Refining a nanobody against a Flavobacteriales HPt domain

A leucine on one helix of the target lies among the side chains of the starting nanobody, at the heart of a largely hydrophobic, helical site. The target is an HPt domain-containing protein from Flavobacteriales, possibly just one domain of it. Every structure and effect on binding described here comes from calculation, with nothing measured.

Target sequence: MNVQVSFAQYDALFGDDPGTYLEFLTKLEASLWSAKRRLGDALLLGEGQVVSDVRHALKPTLQMLGASPLVDLLFSPVHPGAEADVKSQFDQAMDLVLAAVEAKKINVE

Starting nanobody: QVQLQESGGGLVQAGGSLRLSCAASGRTSGRIVMGWFRQAPGKEREFVTAILWRSGGTNYADSVKGRFTISRDNAKNTAYLQMNSLKPEDTAVYYCAGAVFVLDEDFVAGLYWGQGTQVTVSS

Computed backbone of the complex, before any changes:
Amino acid sequence: MNVQVSFAQYDALFGDDPGTYLEFLTKLEASLWSAKRRLGDALLLGEGQVVSDVRHALKPTLQMLGASPLVDLLFSPVHPGAEADVKSQFDQAMDLVLAAVEAKKINVE
Amino acid sequence: QVQLQESGGGLVQAGGSLRLSCAASGRTSGRIVMGWFRQAPGKEREFVTAILWRSGGTNYADSVKGRFTISRDNAKNTAYLQMNSLKPEDTAVYYCAGAVFVLDEDFVAGLYWGQGTQVTVSS
């Protein structure tokens, strides 16, 4: 999966406050990592409510990054037997987003 | 968790004014920034303005500078958008957006949107 992200809308929101922006990006990075782990575990364990909770928590953040393919993947139906494939695709896309956030943190400093 | 509720939209003639409100509720360890985006029919959502919650610093899209003013009321957890000298091109659904910190054990550090309020400016 090829995931493209943009921080333009986050840049607009945070304006001239790089200290606050960096604090937000640090917390966001931790939240994305936690979401990756929680969603992966919930998919493999069949925990539908946890999947729903993580989906809804991630959606606005990913939309603001312009990561539409990942949003589409996140909300795609998961049919029986496809859980591992969906987890693998989600993990790959999340790793790209996490790398982009890490690179952005360096640039905001 | 965190919920944002917009209000104050409506129909107004060009040159008129409207005031939008965005009330934040729910459990947070802190608010970071609140602001508005807008989306006109057939267009992508665009940034309008934001206010940094602690410092009060503001940022405005060029298309609204001098006409719109964002402010906040910390006691009410509410941001306000005063829109003056409205033009037909300001017609859009206005979405409140907020970046917040919440309890670290939950996945809630991120962005939240309201459901939107319609602003229509007629000639």

Numbering runs sequentially along each chain, without an antibody scheme. Initially, nanobody V33, F37, F47 and A50 surround that leucine, target L13, while CDR3 stretches across target F24, K27, A57 and M64. Each candidate alters the baseline, the best nanobody so far, and is compared with it.

1. The first candidate changes V to I at position 108 and A to R at position 109, both in CDR3, and predicted affinity increases. V108 only grazes target S31, whereas the longer isoleucine packs against target A35 and A57. Position 109 leaves target K27 for A57, and its backbone hydrogen-bonds to target T61. The pose shifts, bringing nanobody L111 against target Y10 and L13. Better packing may explain the gain, though neither change is tested alone. This becomes the baseline.

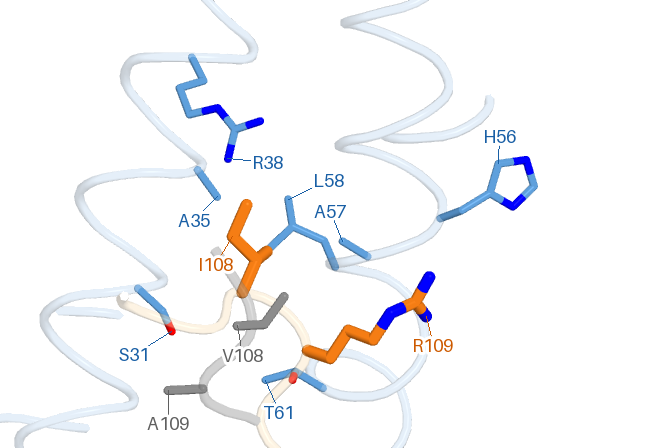
V to I at position 108 and A to R at position 109 near target A35, A57 and T61, with old side chains gray, new ones orange and target residues blue. The close-ups each come from a single predicted structure, whose polar contacts are dashed; a bond that most other predictions lack is treated as absent in the text.

2. Changing G to Y at position 110 and L to I at position 111, in CDR3, is strongly disfavored by the calculation. The tyrosine adds packing on target F24, K27 and S31 and a hydrogen bond to the K27 backbone, where glycine hardly made contact. However, I111 lacks the leucine's contact with target L13, as does nanobody F47. The new contacts may not make up for loosening this hydrophobic center. The baseline stays.

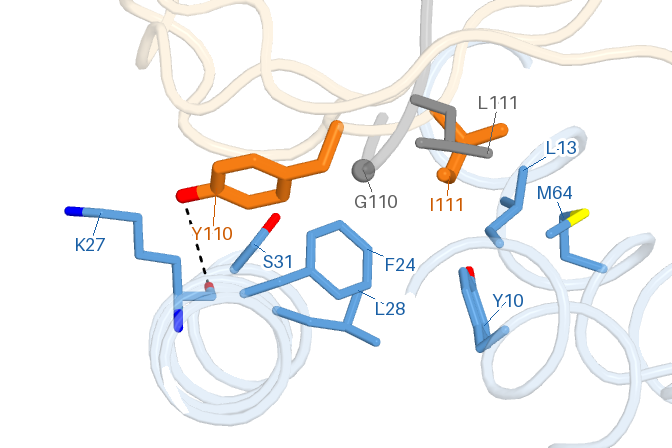
G to Y at position 110 and L to I at position 111, beside target L13, F24 and K27.

3. In CDR2, S to G at position 55 with N to G at position 59 is predicted to weaken binding greatly. S55 only brushes target D17, but N59 hydrogen-bonds to the backbone of target L13. Glycine has no side chain to do that and makes a loop more flexible. The candidate has no reliable pose, so these explanations remain guesses, and it is dropped.

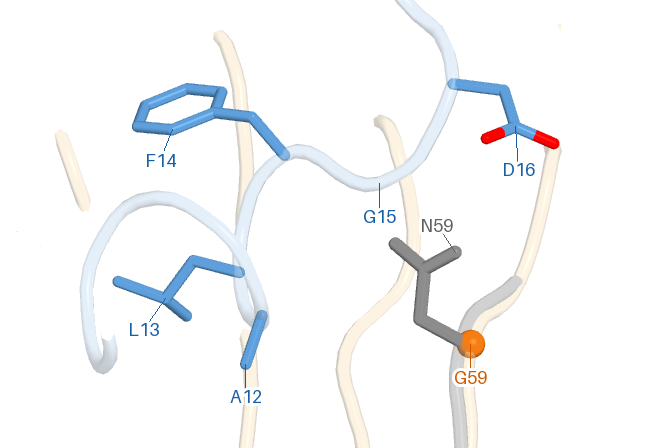
N to G at position 59 near target A12, L13 and F14, with the variant laid onto the earlier design's pose.

4. With F to N at position 101 and L to P at position 111, both in CDR3, predicted affinity decreases sharply. In the baseline, F101 lies against target E23, F24 and K27, and L111 against target Y10, L13, F24 and M64. Both replacements remove hydrophobic surface, and proline also constrains the backbone. No dependable pose emerges to apportion the blame, and neither change is kept.

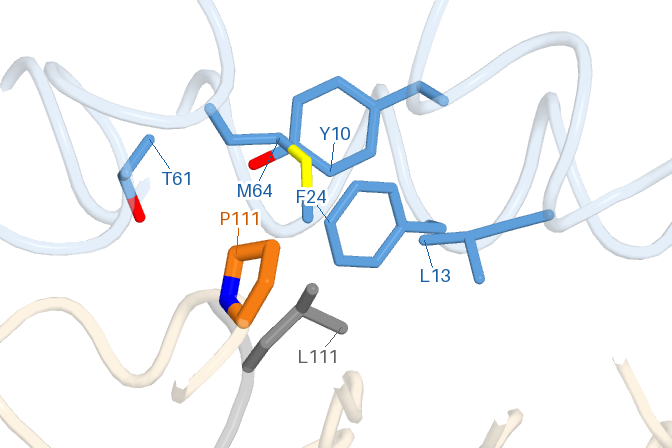
L to P at position 111, with target Y10, L13, F24 and M64.

5. A candidate carrying I to R at position 108 and R to A at position 109 is predicted to bind more weakly. R108 keeps target A57 but loses A35, while A109 gives up both its packing on target A57 and its backbone bond to T61. The pose shifts, and nanobody L111 leaves target L13. A charged side chain may suit the small alanines poorly, but the other change could matter as much. The baseline holds.

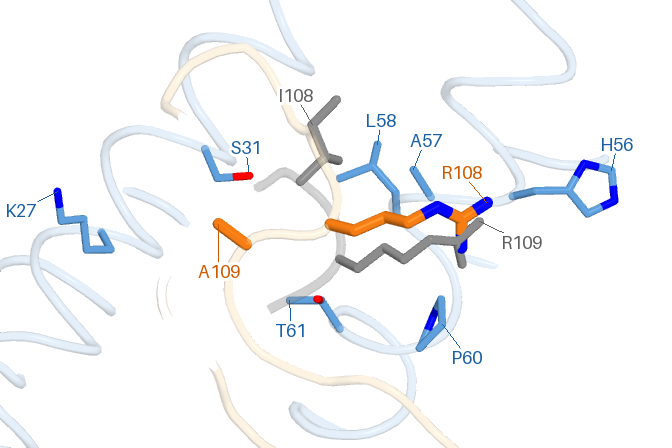
I to R at position 108 and R to A at position 109, near target S31, A57 and T61.

6. Changing L to F at position 52 in CDR2 and F to W at position 107 in CDR3 is heavily disfavored by the calculation. F52 meets target F14 and D17 just as leucine did. W107 reaches target S34, where phenylalanine only skimmed S31. Elsewhere, nanobody A50 and N59 lose target L13, and nanobody L111 loses target M64. The larger rings may unsettle the central fit, and both are discarded.

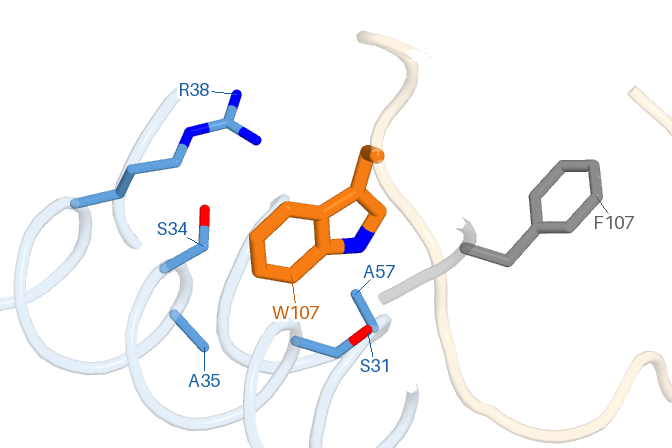
F to W at position 107 near target S31, S34 and R38, with the old binder laid onto the new pose.

7. In CDR1, I to V at position 32 leaves predicted affinity about the same. Both side chains pack on target T20, so the extra methyl group of isoleucine seems dispensable. The hydrogen bond from nanobody N59 to target L13 disappears at no evident cost. The baseline retains I32.

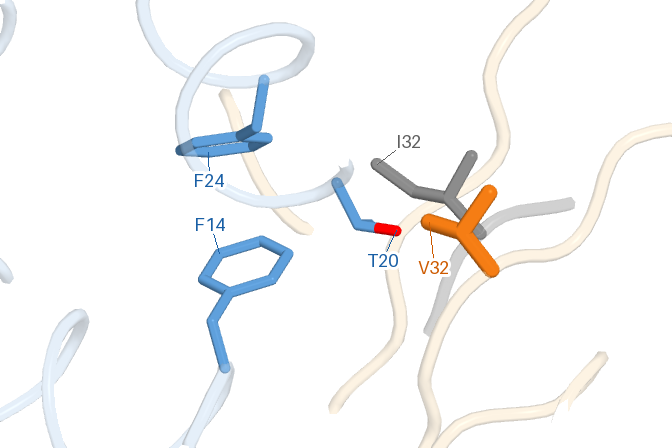
I to V at position 32, beside target F14, T20 and F24.

8. Combining S to T at position 55 in CDR2 with R to A at position 109 in CDR3 is predicted to weaken binding. T55 makes no lasting contact, where serine grazed target D17. A109 trades target A57 and the backbone bond to T61 for packing on K27 and a backbone bond to S31. Candidate 5 also loses ground with this alanine, which suggests that arginine helps seat the loop, although neither candidate isolates it. R109 and S55 stay.

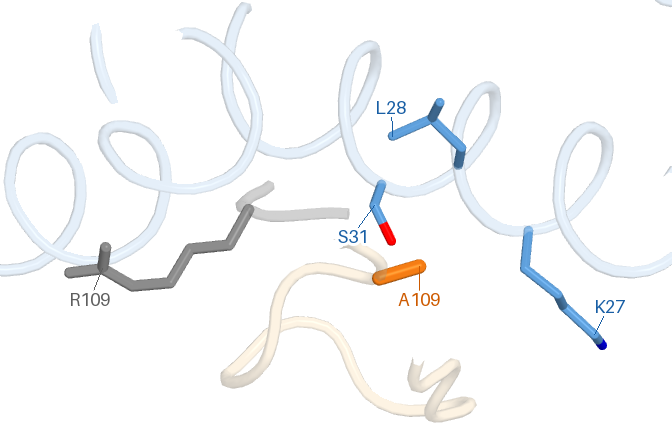
R to A at position 109 near target K27, L28 and S31, with the old binder laid onto the new pose.

9. The single change of I to M at position 108 in CDR3 is predicted to strengthen binding. Methionine keeps the isoleucine's contacts with target A35 and A57, adds S31 and L58, and forms a backbone hydrogen bond to target T61. Its long, flexible, nonpolar side chain probably fits this stretch between helices better than a branched one. M108 enters the baseline.

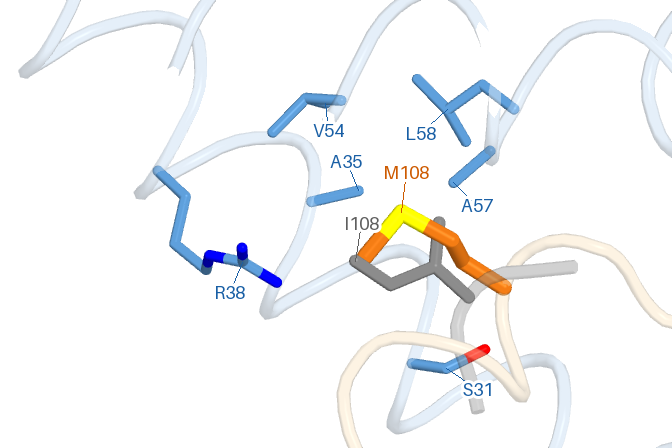
I to M at position 108, among target S31, A35, A57 and L58.

10. With G to L at position 110 and L to F at position 111, predicted affinity is essentially unchanged. L110 replaces the glycine's backbone bond to target T61 with packing on target F24, K27, L28 and S31, while nanobody F107 loses its own hold on F24, K27 and L28. One CDR3 residue seems simply to displace another. F111 preserves the leucine's contacts with target Y10, L13 and M64 and adds P60. The pair is tolerated but not adopted.

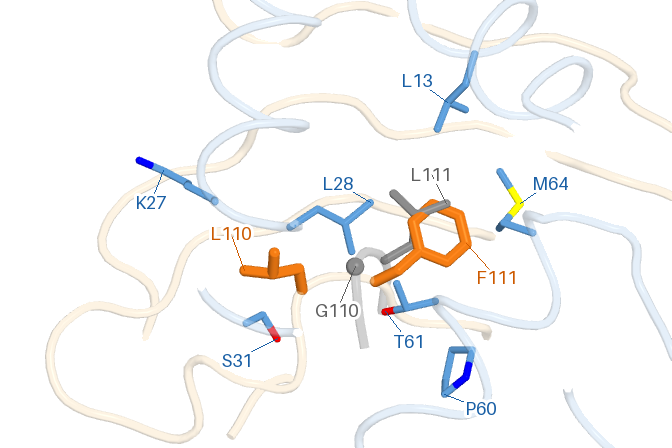
G to L at position 110 and L to F at position 111, near target L13, L28 and M64.

11. Changing L to E at position 111 alone makes predicted affinity decrease steeply. Glutamate still touches target Y10 and M64 but loses L13, and the framework loosens too, with nanobody F37 leaving target M64 and F47 leaving L13. Placing a charge among these nonpolar side chains probably costs favorable contact with water and offers little in return. L111 remains.

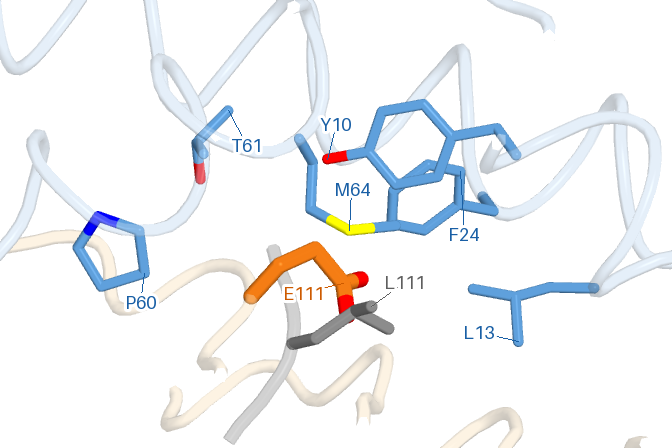
L to E at position 111, facing target Y10, L13 and M64.

12. A candidate with L to Q at position 111 is predicted to bind far more weakly. Glutamine exchanges target Y10, L13 and M64 for F24, and the backbone bonds from nanobody M108 to target T61 and from nanobody R109 to target A57 vanish. Since glutamine is neutral, polarity even without charge appears unwelcome at this CDR3 position. The baseline stands.

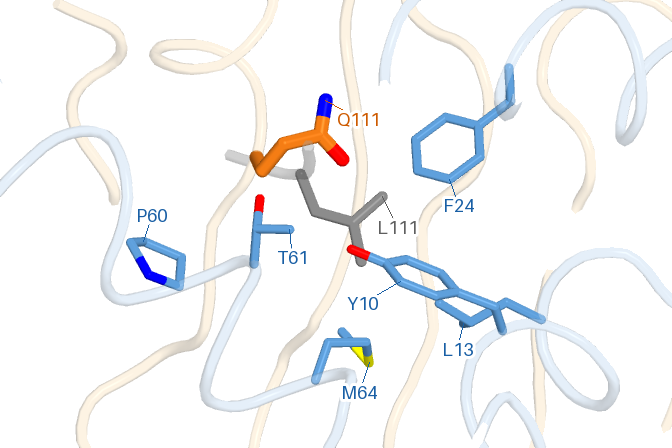
L to Q at position 111, with target Y10, L13, F24 and M64.

13. Changing L to Y at position 52 in CDR2 and L to R at position 103 in CDR3 has little effect on predicted binding. Y52 retains target F14 and D17, adds T20, and hydrogen-bonds to the backbone of target L13 and F14. Position 103 has no persistent contact before or after. Losses may offset the gains, as nanobody F37 leaves target Q9 and M64, and nanobody A50 leaves L13. Neither change is carried forward.

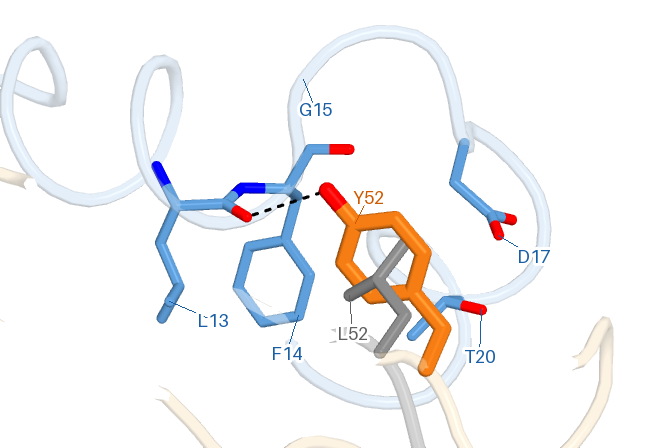
L to Y at position 52, beside target L13, F14, D17 and T20.

14. In CDR3, F to D at position 107 with M to Y at position 108 is favored by the calculation. Position 107 gives up packing on target F24, K27 and L28 for a salt bridge to K27 and a backbone bond to S31. Y108 keeps target A35 and A57 and extends to S34, R38 and V54, relinquishing S31, L58 and T61. Nanobody E105 gains a backbone bond to target S34, while R109 loses its backbone bonds. Charge pairing and a broad ring plausibly both contribute, and the pair becomes the baseline.

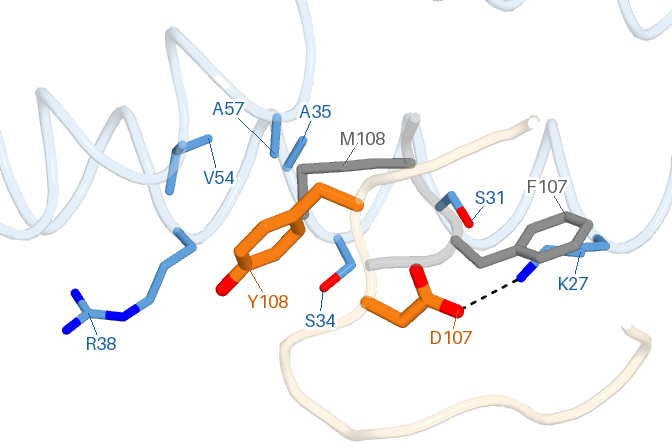
F to D at position 107 and M to Y at position 108, near target K27, A35, R38 and V54.

15. Predicted affinity decreases greatly with N to D at position 59 in CDR2 and D to S at position 107 in CDR3. In the baseline, N59 bonds to the backbone of target L13 and D107 pairs with target K27. Aspartate lacks the hydrogen-bond donor of asparagine, and serine cannot form a salt bridge. Either could matter, but there is no trustworthy pose to examine. The baseline is unchanged.

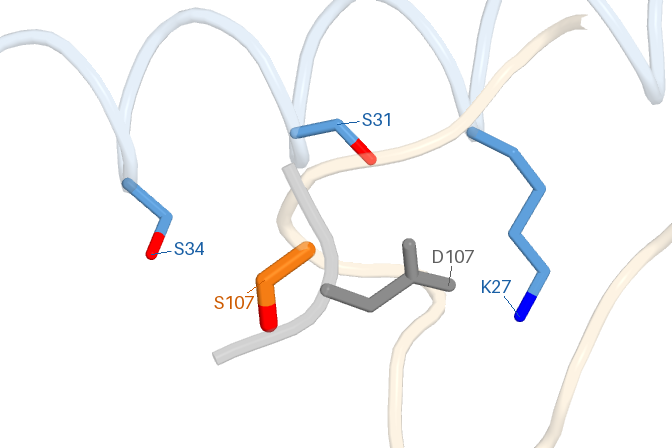
D to S at position 107, near target K27, S31 and S34.

16. Changing D to P at position 107 and L to I at position 111 is predicted to weaken binding severely. Proline keeps the backbone bond to target S31 but forfeits the K27 salt bridge. I111 moves from target Y10, L13 and F24 to P60 and M64. As in candidate 2, isoleucine misses L13, hinting that branching near the backbone fits poorly, though both cases involve a second change. This CDR3 pair is set aside.

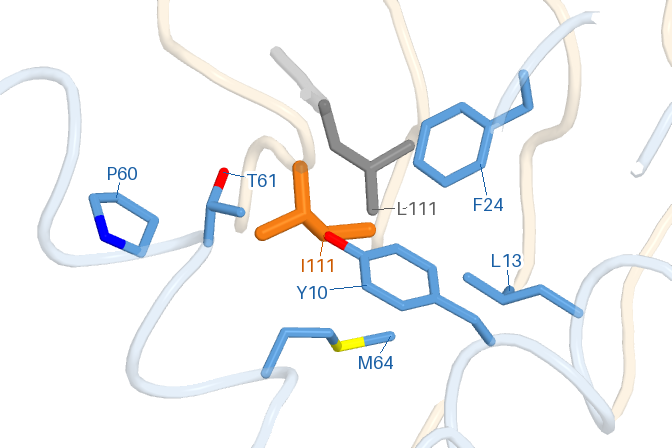
L to I at position 111, among target L13, F24, P60 and M64.

17. The calculation strongly disfavors S to K at position 55 in CDR2 with D to E at position 107 in CDR3. K55 turns a glancing contact with target D17 into a salt bridge. E107, despite keeping its charge, loses target K27 and only grazes S31, and the bonds from nanobody E105 to target S34 and N59 to target L13 disappear. The longer acid may misplace the loop, although the lysine could share responsibility. Neither is retained.

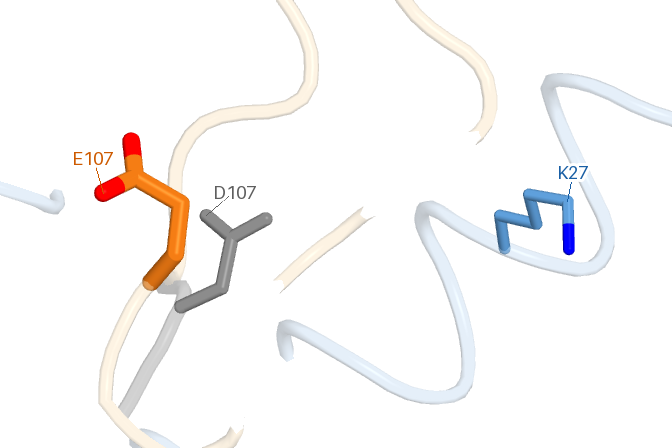
D to E at position 107, beside target K27.

The best design overall is candidate 14, which differs from the start by carrying D107, Y108 and R109. It has a confidently modelled interface and is predicted to bind far more tightly than the starting nanobody.

Final nanobody: QVQLQESGGGLVQAGGSLRLSCAASGRTSGRIVMGWFRQAPGKEREFVTAILWRSGGTNYADSVKGRFTISRDNAKNTAYLQMNSLKPEDTAVYYCAGAVFVLDEDDYRGLYWGQGTQVTVSS

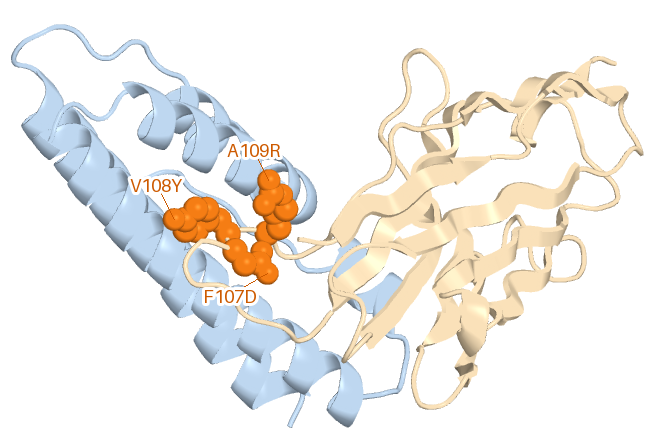
The whole final complex, with the target pale blue, the nanobody pale orange and side chains that differ from the start as orange spheres.

For this target, the predictions favor a well-covered hydrophobic center. Nanobody V33, F37, F47, A50 and L111 enclose target L13, with A99 against target F24, F101 against E23 and K27, and W113 against M64. Position 111 gives the clearest lesson: leucine suits it, phenylalanine is tolerated alongside L110, and glutamate or glutamine is strongly disfavored.

Toward target A35 and A57, the predictions favor a large, uncharged side chain at position 108, either methionine or, together with D107, tyrosine. They also support keeping aspartate at position 107 to meet target K27, arginine at 109 and asparagine at 59, though that evidence comes from paired changes. Avoid polar side chains at position 111, and be wary of added bulk or new salt bridges that come at the expense of contacts around target L13.